# Side-chain replacements in a minibinder for a jacalin-type lectin domain

This site asks a binder to handle several kinds of chemistry at once. A leucine and a phenylalanine offer nonpolar surface, a glycine-rich loop offers mostly backbone, and nearby acidic side chains need water or a polar partner. The site belongs to a jacalin-type lectin domain-containing protein from Didymodactylos carnosus. All structures and binding outcomes here are in silico predictions, with outcomes taken from a model's assessment of the interface.

Target sequence: MLFVVIPCTGWVVTKGLAYGDGVGGSPFDDSTDVGDSCPIYPSMISFAADHLCVASLNTTYKSVHKNSTQLRYDFSQALEDVETLTLDTDEWVIKVNGITGGFINALQFHTNKGRQTRLVGVSSGTSWSEGGGGAKVLSYFNGRYGDEINQIQLNFVPADPGKYISLLATI

Starting binder, 79 residues: SEEEDEAFAAAKEGGDGREFTESDKKELKKEVKKAVKESGGKNLKRTIMMTIVKYYAKNNIPFDADAVHALLKASKAAQ

This is the structural model for those sequences.
Amino acid sequence: MLFVVIPCTGWVVTKGLAYGDGVGGSPFDDSTDVGDSCPIYPSMISFAADHLCVASLNTTYKSVHKNSTQLRYDFSQALEDVETLTLDTDEWVIKVNGITGGFINALQFHTNKGRQTRLVGVSSGTSWSEGGGGAKVLSYFNGRYGDEINQIQLNFVPADPGKYISLLATI
Amino acid sequence: SEEEDEAFAAAKEGGDGREFTESDKKELKKEVKKAVKESGGKNLKRTIMMTIVKYYAKNNIPFDADAVHALLKASKAAQ
């Protein structure tokens, strides 16, 4: 049996708005850090807040090739009440709610199966919502982080992930 | 932590309408600088956050998350 990495073609990322402060923290891009030629999707999201804002965002991604966990937190902080969303094989995040103030103050995730997390964080600030329009699912996060989540941007792909499989195997 | 829970609870209950003034800004800057020096610069966010929140509680200043976030950002940048 030949082990071949099969690249995907024909998929497009739709970027949401960038919420939060473009100055604080350090930039991150989970797509670049996972480094996969095929679409990636969350299989697990673990996140927590301190008394001021969301302070950790730890996402396990899956693709046709691999699983990879990207950790966006400060290891010197002990955060309590971690909210964890573990997604089934046929389950995707379709909508994200957030609150932005001085930082990313709160986050909540919804799935295609009607599941949702708590709204984790601080309820003061400006509320926003992305997704829920039916045709797209969450792929990955990029933004800025440090000892808090300073900025977050959502990246969506079409809801039909099966059509992105390479044609290499057809020959 | 329990210490953080207590400090935030005290700050959120303590306000009596006294506003944060320019005199408070100067004094808080001094307290933050002292706390950061005493900690050796370790756990910078927690050190600054706790200093700000305890100052609000001590001085009966109504808790305002946006103001506290702005003070935290400015104080971190000044270090």

The binder initially meets the target with three helices. Helix 1 lies against target His51 and Leu52, helix 3 reaches Asp50, Leu52, Asp147 and Glu148, and helix 4 covers Leu52, Gly102 and Phe103. Helix 4 also forms salt bridges from binder Lys73 to target Asp21 and from binder Lys76 to target Asp147 and Glu148. Each step modifies the working design, meaning the best one so far, and is compared with it.

## Step 1: Lys45 to Tyr and Leu72 to Tyr

Replacing binder Lys45 and Leu72 with tyrosines gives a far poorer predicted binder. Lys45, on helix 3, forms salt bridges with target Asp50 and Glu148 and hydrogen-bonds to the Asp147 backbone, while Leu72, on helix 4, rests against target Phe103. The variant has no reliable pose. Lost charge or added bulk could be responsible, and the two cannot be separated.

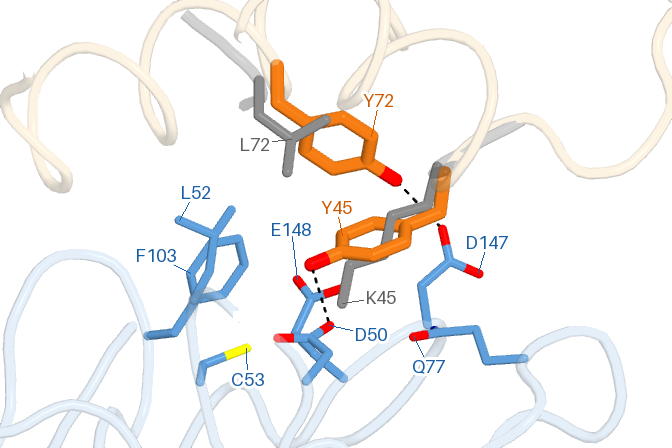
Lys45 to Tyr and Leu72 to Tyr near target Asp50, Phe103, Asp147 and Glu148, with old side chains gray, new ones orange and target residues blue. Dashes in these pictures mark polar contacts in a single prediction; some don't hold up in repeat predictions, and the text doesn't count them.

## Step 2: Phe8 to Glu and His69 to Ala

With binder Phe8 changed to Glu and His69 to Ala, the design underperforms badly in silico. Phe8, on helix 1, covers target His51 and Leu52. His69, on helix 4, touches target Leu52, Gly102 and Phe103 and hydrogen-bonds to the backbone of the first two. Both rings around Leu52 disappear together, and the model cannot place the binder with confidence.

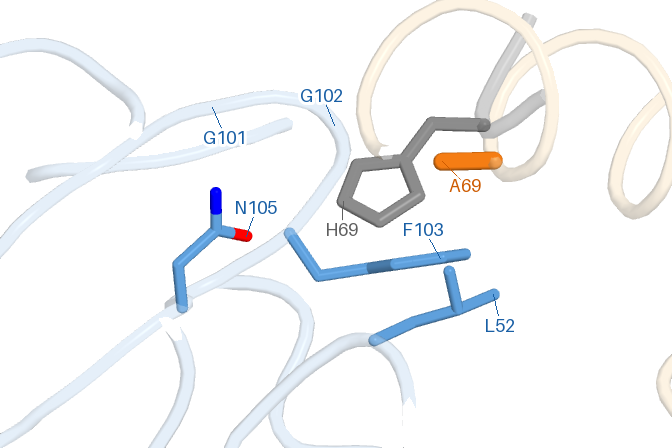
His69 to Ala beside target Leu52, Gly102 and Phe103.

## Step 3: Met49 to Phe

Binder Met49 to Phe comes out far behind in the prediction. The helix 3 methionine lies against target Leu52, and no dependable pose emerges with phenylalanine. Both are nonpolar, so the likely difficulty is shape: a rigid ring may not fit where a flexible chain does.

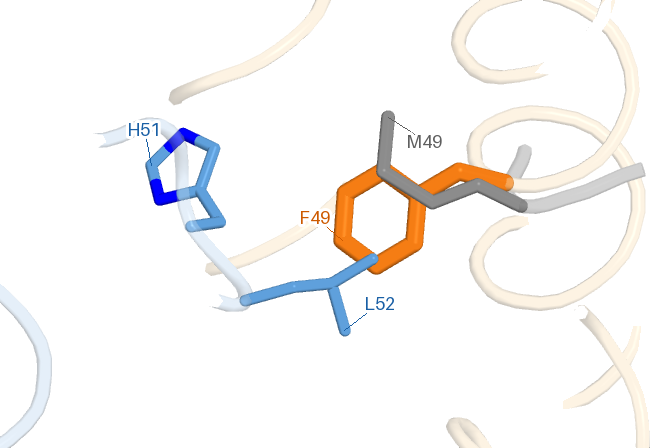
Met49 to Phe beside target His51 and Leu52.

## Step 4: Lys76 to Arg

Changing binder Lys76 to Arg makes a better predicted binder. This helix 4 position forms salt bridges with target Asp147 and Glu148 both before and after. Arginine's broad guanidinium group may bridge two carboxylates with better geometry, though the unchanged partners leave that an inference. Arg76 joins the working design.

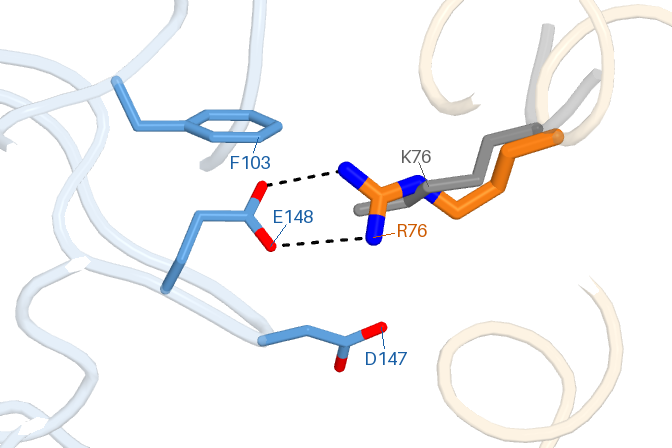
Lys76 to Arg near target Phe103, Asp147 and Glu148.

## Step 5: Glu4 to Leu

The variant with binder Glu4 changed to Leu is predicted to bind much more weakly. Glu4, on helix 1, only grazes target His51, yet the variant has no convincing pose. So slight a contact does not explain the loss.

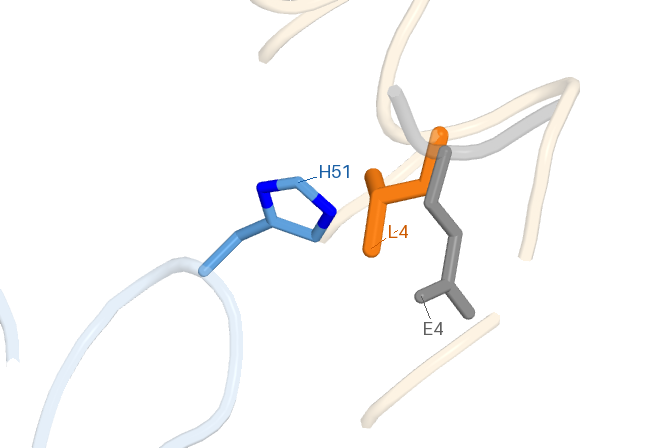
Glu4 to Leu near target His51, with the variant laid onto the earlier design's pose.

## Step 6: Asp66 to Glu and Leu72 to Val

Together, binder Asp66 to Glu and Leu72 to Val outperform the working design in silico. Both sit on helix 4. Asp66 hardly reaches target Gly101, whereas the longer glutamate lies against it and hydrogen-bonds to the Gly102 backbone and Asn105. Position 72 trades its contact with target Phe103 for one with Leu52, and binder Lys45 loses its hydrogen bond to the target Asp147 backbone. Neither replacement can take the credit alone, and both are carried forward.

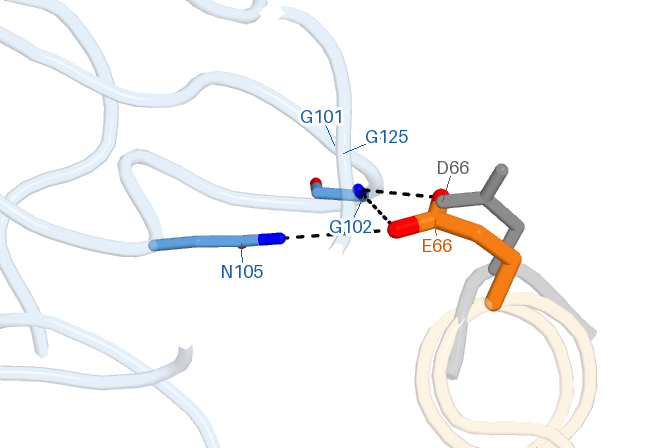
Asp66 to Glu beside target Gly101, Gly102 and Asn105.

## Step 7: His69 to Thr

Binder His69 to Thr is a poorer predicted binder. Threonine still touches target Gly102 and Phe103, but both backbone hydrogen bonds are gone, and neither it nor binder Val72 packs against target Leu52. Histidine's ring, with two nitrogens, probably spans the gap between these loops in a way the short threonine cannot.

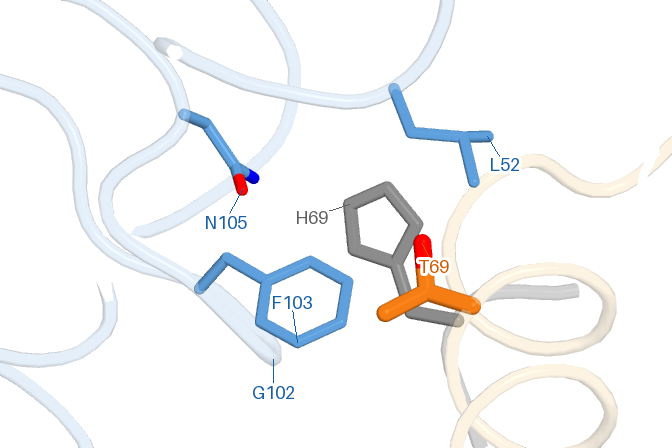
His69 to Thr among target Leu52, Gly102, Phe103 and Asn105.

## Step 8: Asp5 to Leu

Replacing binder Asp5 with Leu leaves the design far behind in the prediction. The helix 1 aspartate hydrogen-bonds to target His51. Leucine has no polar side-chain group to do so and merely brushes target Glu80, which suggests that the lost bond helps position this helix.

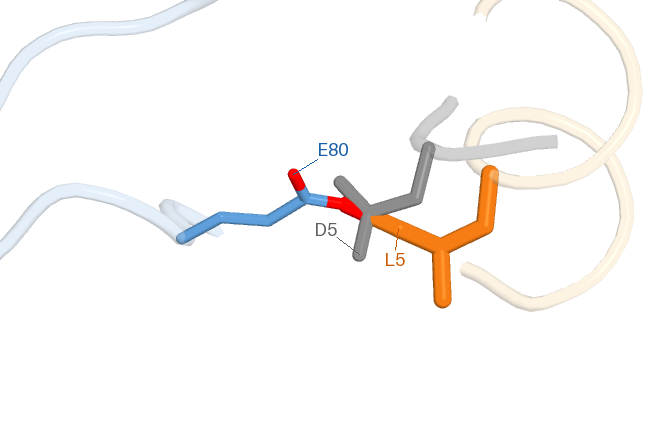
Asp5 to Leu near target Glu80, with the old binder laid onto the new pose.

## Step 9: Phe8 to Leu

Binder Phe8 to Leu is predicted to bind far more weakly. The phenylalanine's packing against target His51 and Leu52 gives way to an uncertain pose. Nonpolar character alone seems insufficient here, perhaps because a broad, flat ring is needed to cover both residues.

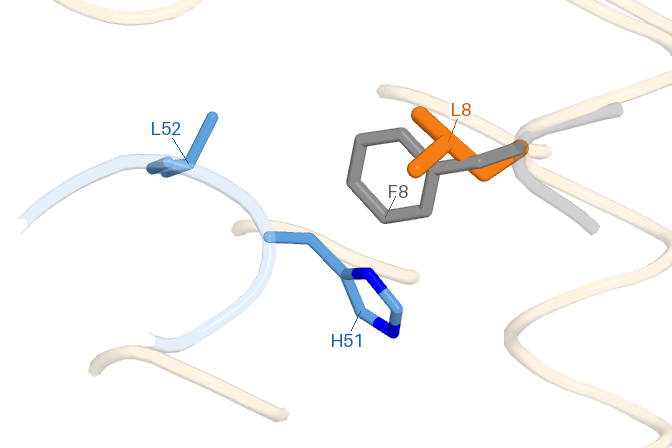
Phe8 to Leu beside target His51 and Leu52.

## Step 10: Asp5 to Glu

Lengthening binder Asp5 to Glu underperforms in silico. The charge is preserved, but the hydrogen bond to target His51 dwindles to a marginal contact. The extra methylene probably carries the carboxylate out of position.

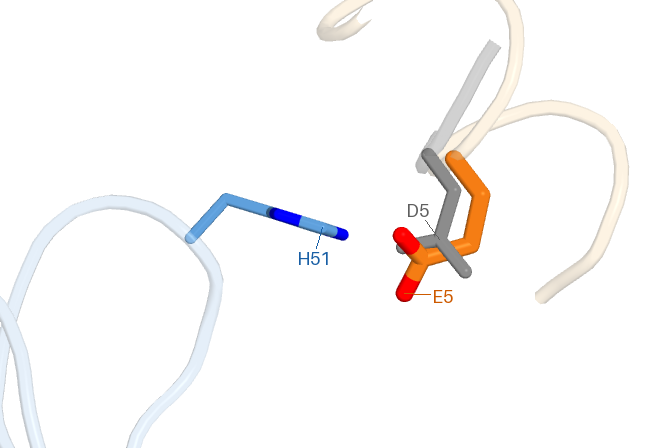
Asp5 to Glu beside target His51.

## Step 11: Asp5 to Pro

Binder Asp5 to Pro also comes out behind in the prediction. Proline makes no lasting contact with the target. Elsewhere, binder Lys45 regains its hydrogen bond to the target Asp147 backbone, and binder Met49 adds packing against target Asp50 and His51, but these apparently do not compensate. All three replacements of Asp5 lose the His51 hydrogen bond, making that a plausible shared cause.

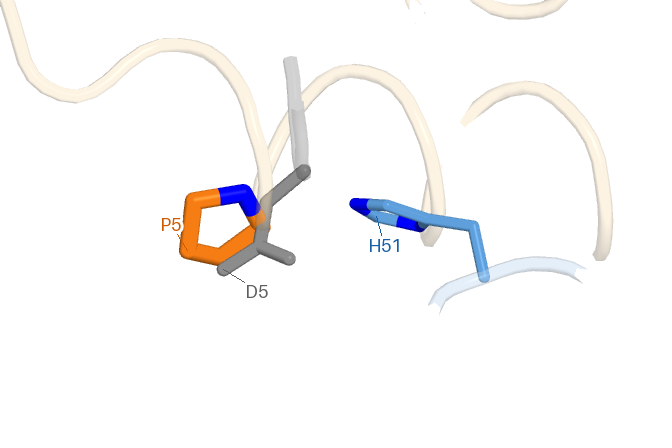
Asp5 to Pro beside target His51.

## Step 12: Phe8 to Thr and His69 to Asn

Pairing binder Phe8 to Thr with His69 to Asn yields a much poorer predicted binder, with no trustworthy pose. Asparagine can mimic some of histidine's hydrogen bonding, but neither new residue offers a ring to target Leu52. Since replacing either position alone is already unfavorable, this step cannot tell whether asparagine would be tolerated.

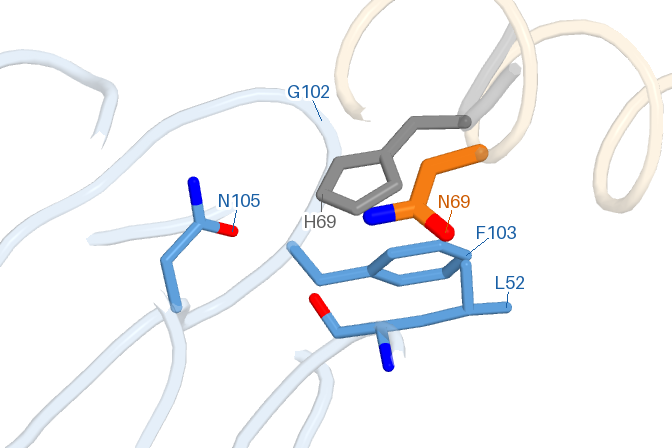
His69 to Asn near target Leu52, Gly102 and Phe103, with the variant laid onto the earlier design's pose.

## Step 13: Ser1 to Phe

With binder Ser1 changed to Phe, the design underperforms heavily in silico. The serine, in the N-terminal loop, scarcely touches target Glu80, while phenylalanine settles against target Ala78. Gaining a nonpolar contact would ordinarily be expected to help, so the contacts leave this result unexplained.

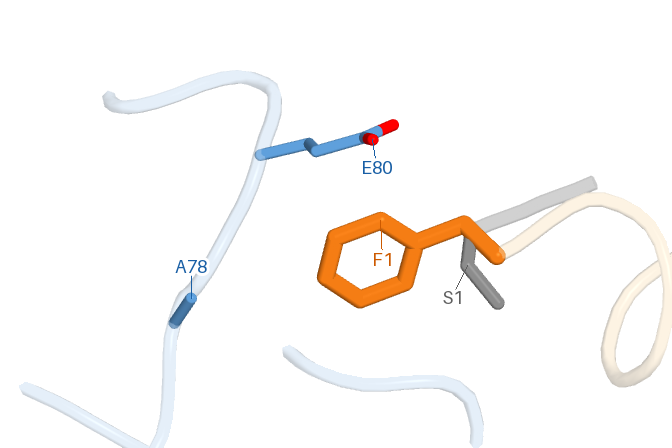
Ser1 to Phe near target Ala78 and Glu80.

## Step 14: Ala65 to Met

Binder Ala65 to Met is predicted to bind more tightly. The helix 4 alanine makes only a glancing contact with target Ser124, whereas methionine reaches target Val122. Its long, flexible side chain probably buries nonpolar surface that alanine leaves uncovered. Met65 enters the working design.

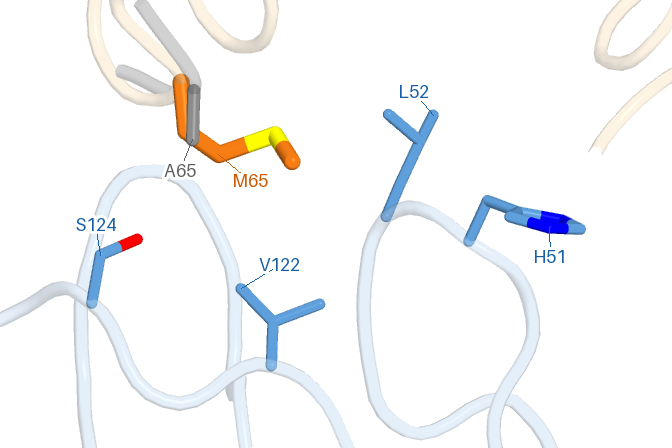
Ala65 to Met near target His51, Leu52, Val122 and Ser124.

## Step 15: Val72 to Met

Binder Val72 to Met comes out about level in the prediction. Both side chains rest against target Leu52, and binder Met65 now touches Leu52 too, with no evident benefit. The position seems to accept aliphatic side chains of different lengths. Val72 stays.

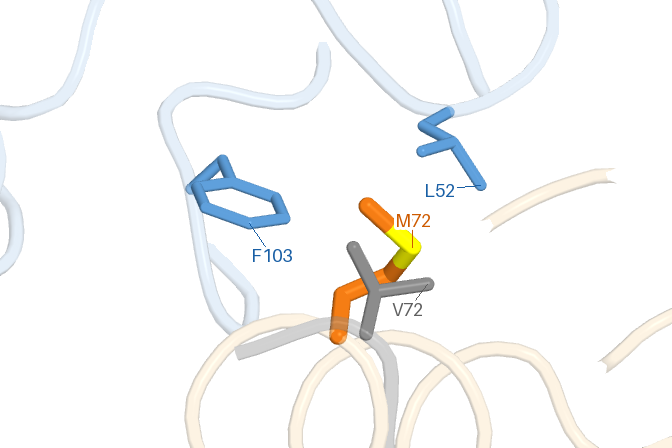
Val72 to Met beside target Leu52 and Phe103.

## Step 16: Glu66 to Asp

Returning binder Glu66 to Asp leaves predicted binding essentially unchanged. At this stage glutamate touches target Gly101 and hydrogen-bonds to the Gly102 backbone, while aspartate holds no consistent contact. Those interactions therefore seem to contribute little here. This hints that Val72 matters more in step 6, although Met65 has since changed the surroundings. Glu66 stays.

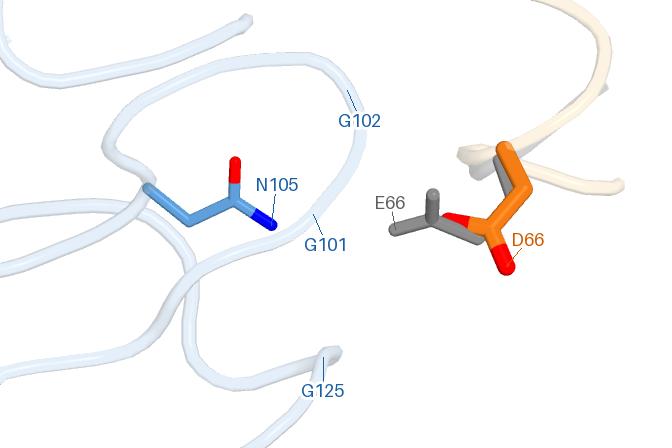
Glu66 to Asp beside target Gly101, Gly102 and Asn105.

## The resulting design

The best design is the one from step 14, carrying Ala65 to Met, Asp66 to Glu, Leu72 to Val and Lys76 to Arg, all on helix 4. It is a far better predicted binder than the start, and its interface is modelled with confidence.

Final binder sequence: SEEEDEAFAAAKEGGDGREFTESDKKELKKEVKKAVKESGGKNLKRTIMMTIVKYYAKNNIPFDMEAVHALVKASRAAQ

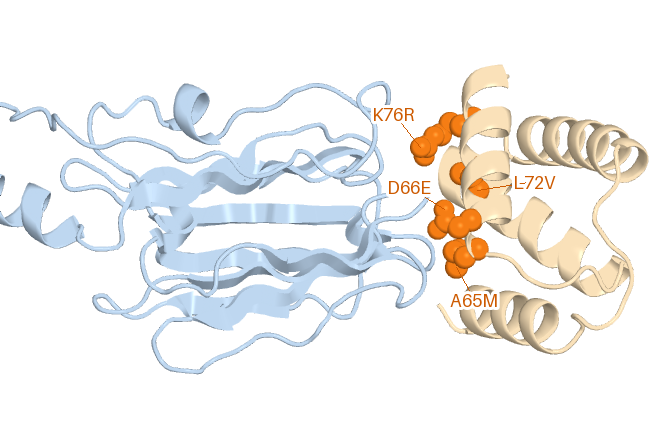
The whole final complex, with the target pale blue, the binder pale orange and the side chains that differ from the start as orange spheres.

## What this target wants from a binder

The predictions favor surrounding target Leu52 with side chains of particular shapes: an aromatic ring at binder position 8, flexible methionine at 49, and valine or methionine at 72. They favor histidine at 69 for bonding to the backbone of target Leu52 and Gly102, a short aspartate at 5 facing target His51, and methionine at 65 reaching target Val122.

Positive charge meets the target's acids, with arginine preferred to lysine at binder position 76 opposite Asp147 and Glu148. Binder Lys45 and Lys73 keep their salt bridges in the final model, but Lys45 is never replaced alone and Lys73 is never replaced, so their importance is inferred. Position 66 accepts either acidic residue.

The predictions disfavor shrinking Phe8 or His69, putting phenylalanine at 49, and replacing Asp5, even with glutamate. They also disfavor leucine at 4 and phenylalanine at 1, although the original residues there make almost no contact with the target.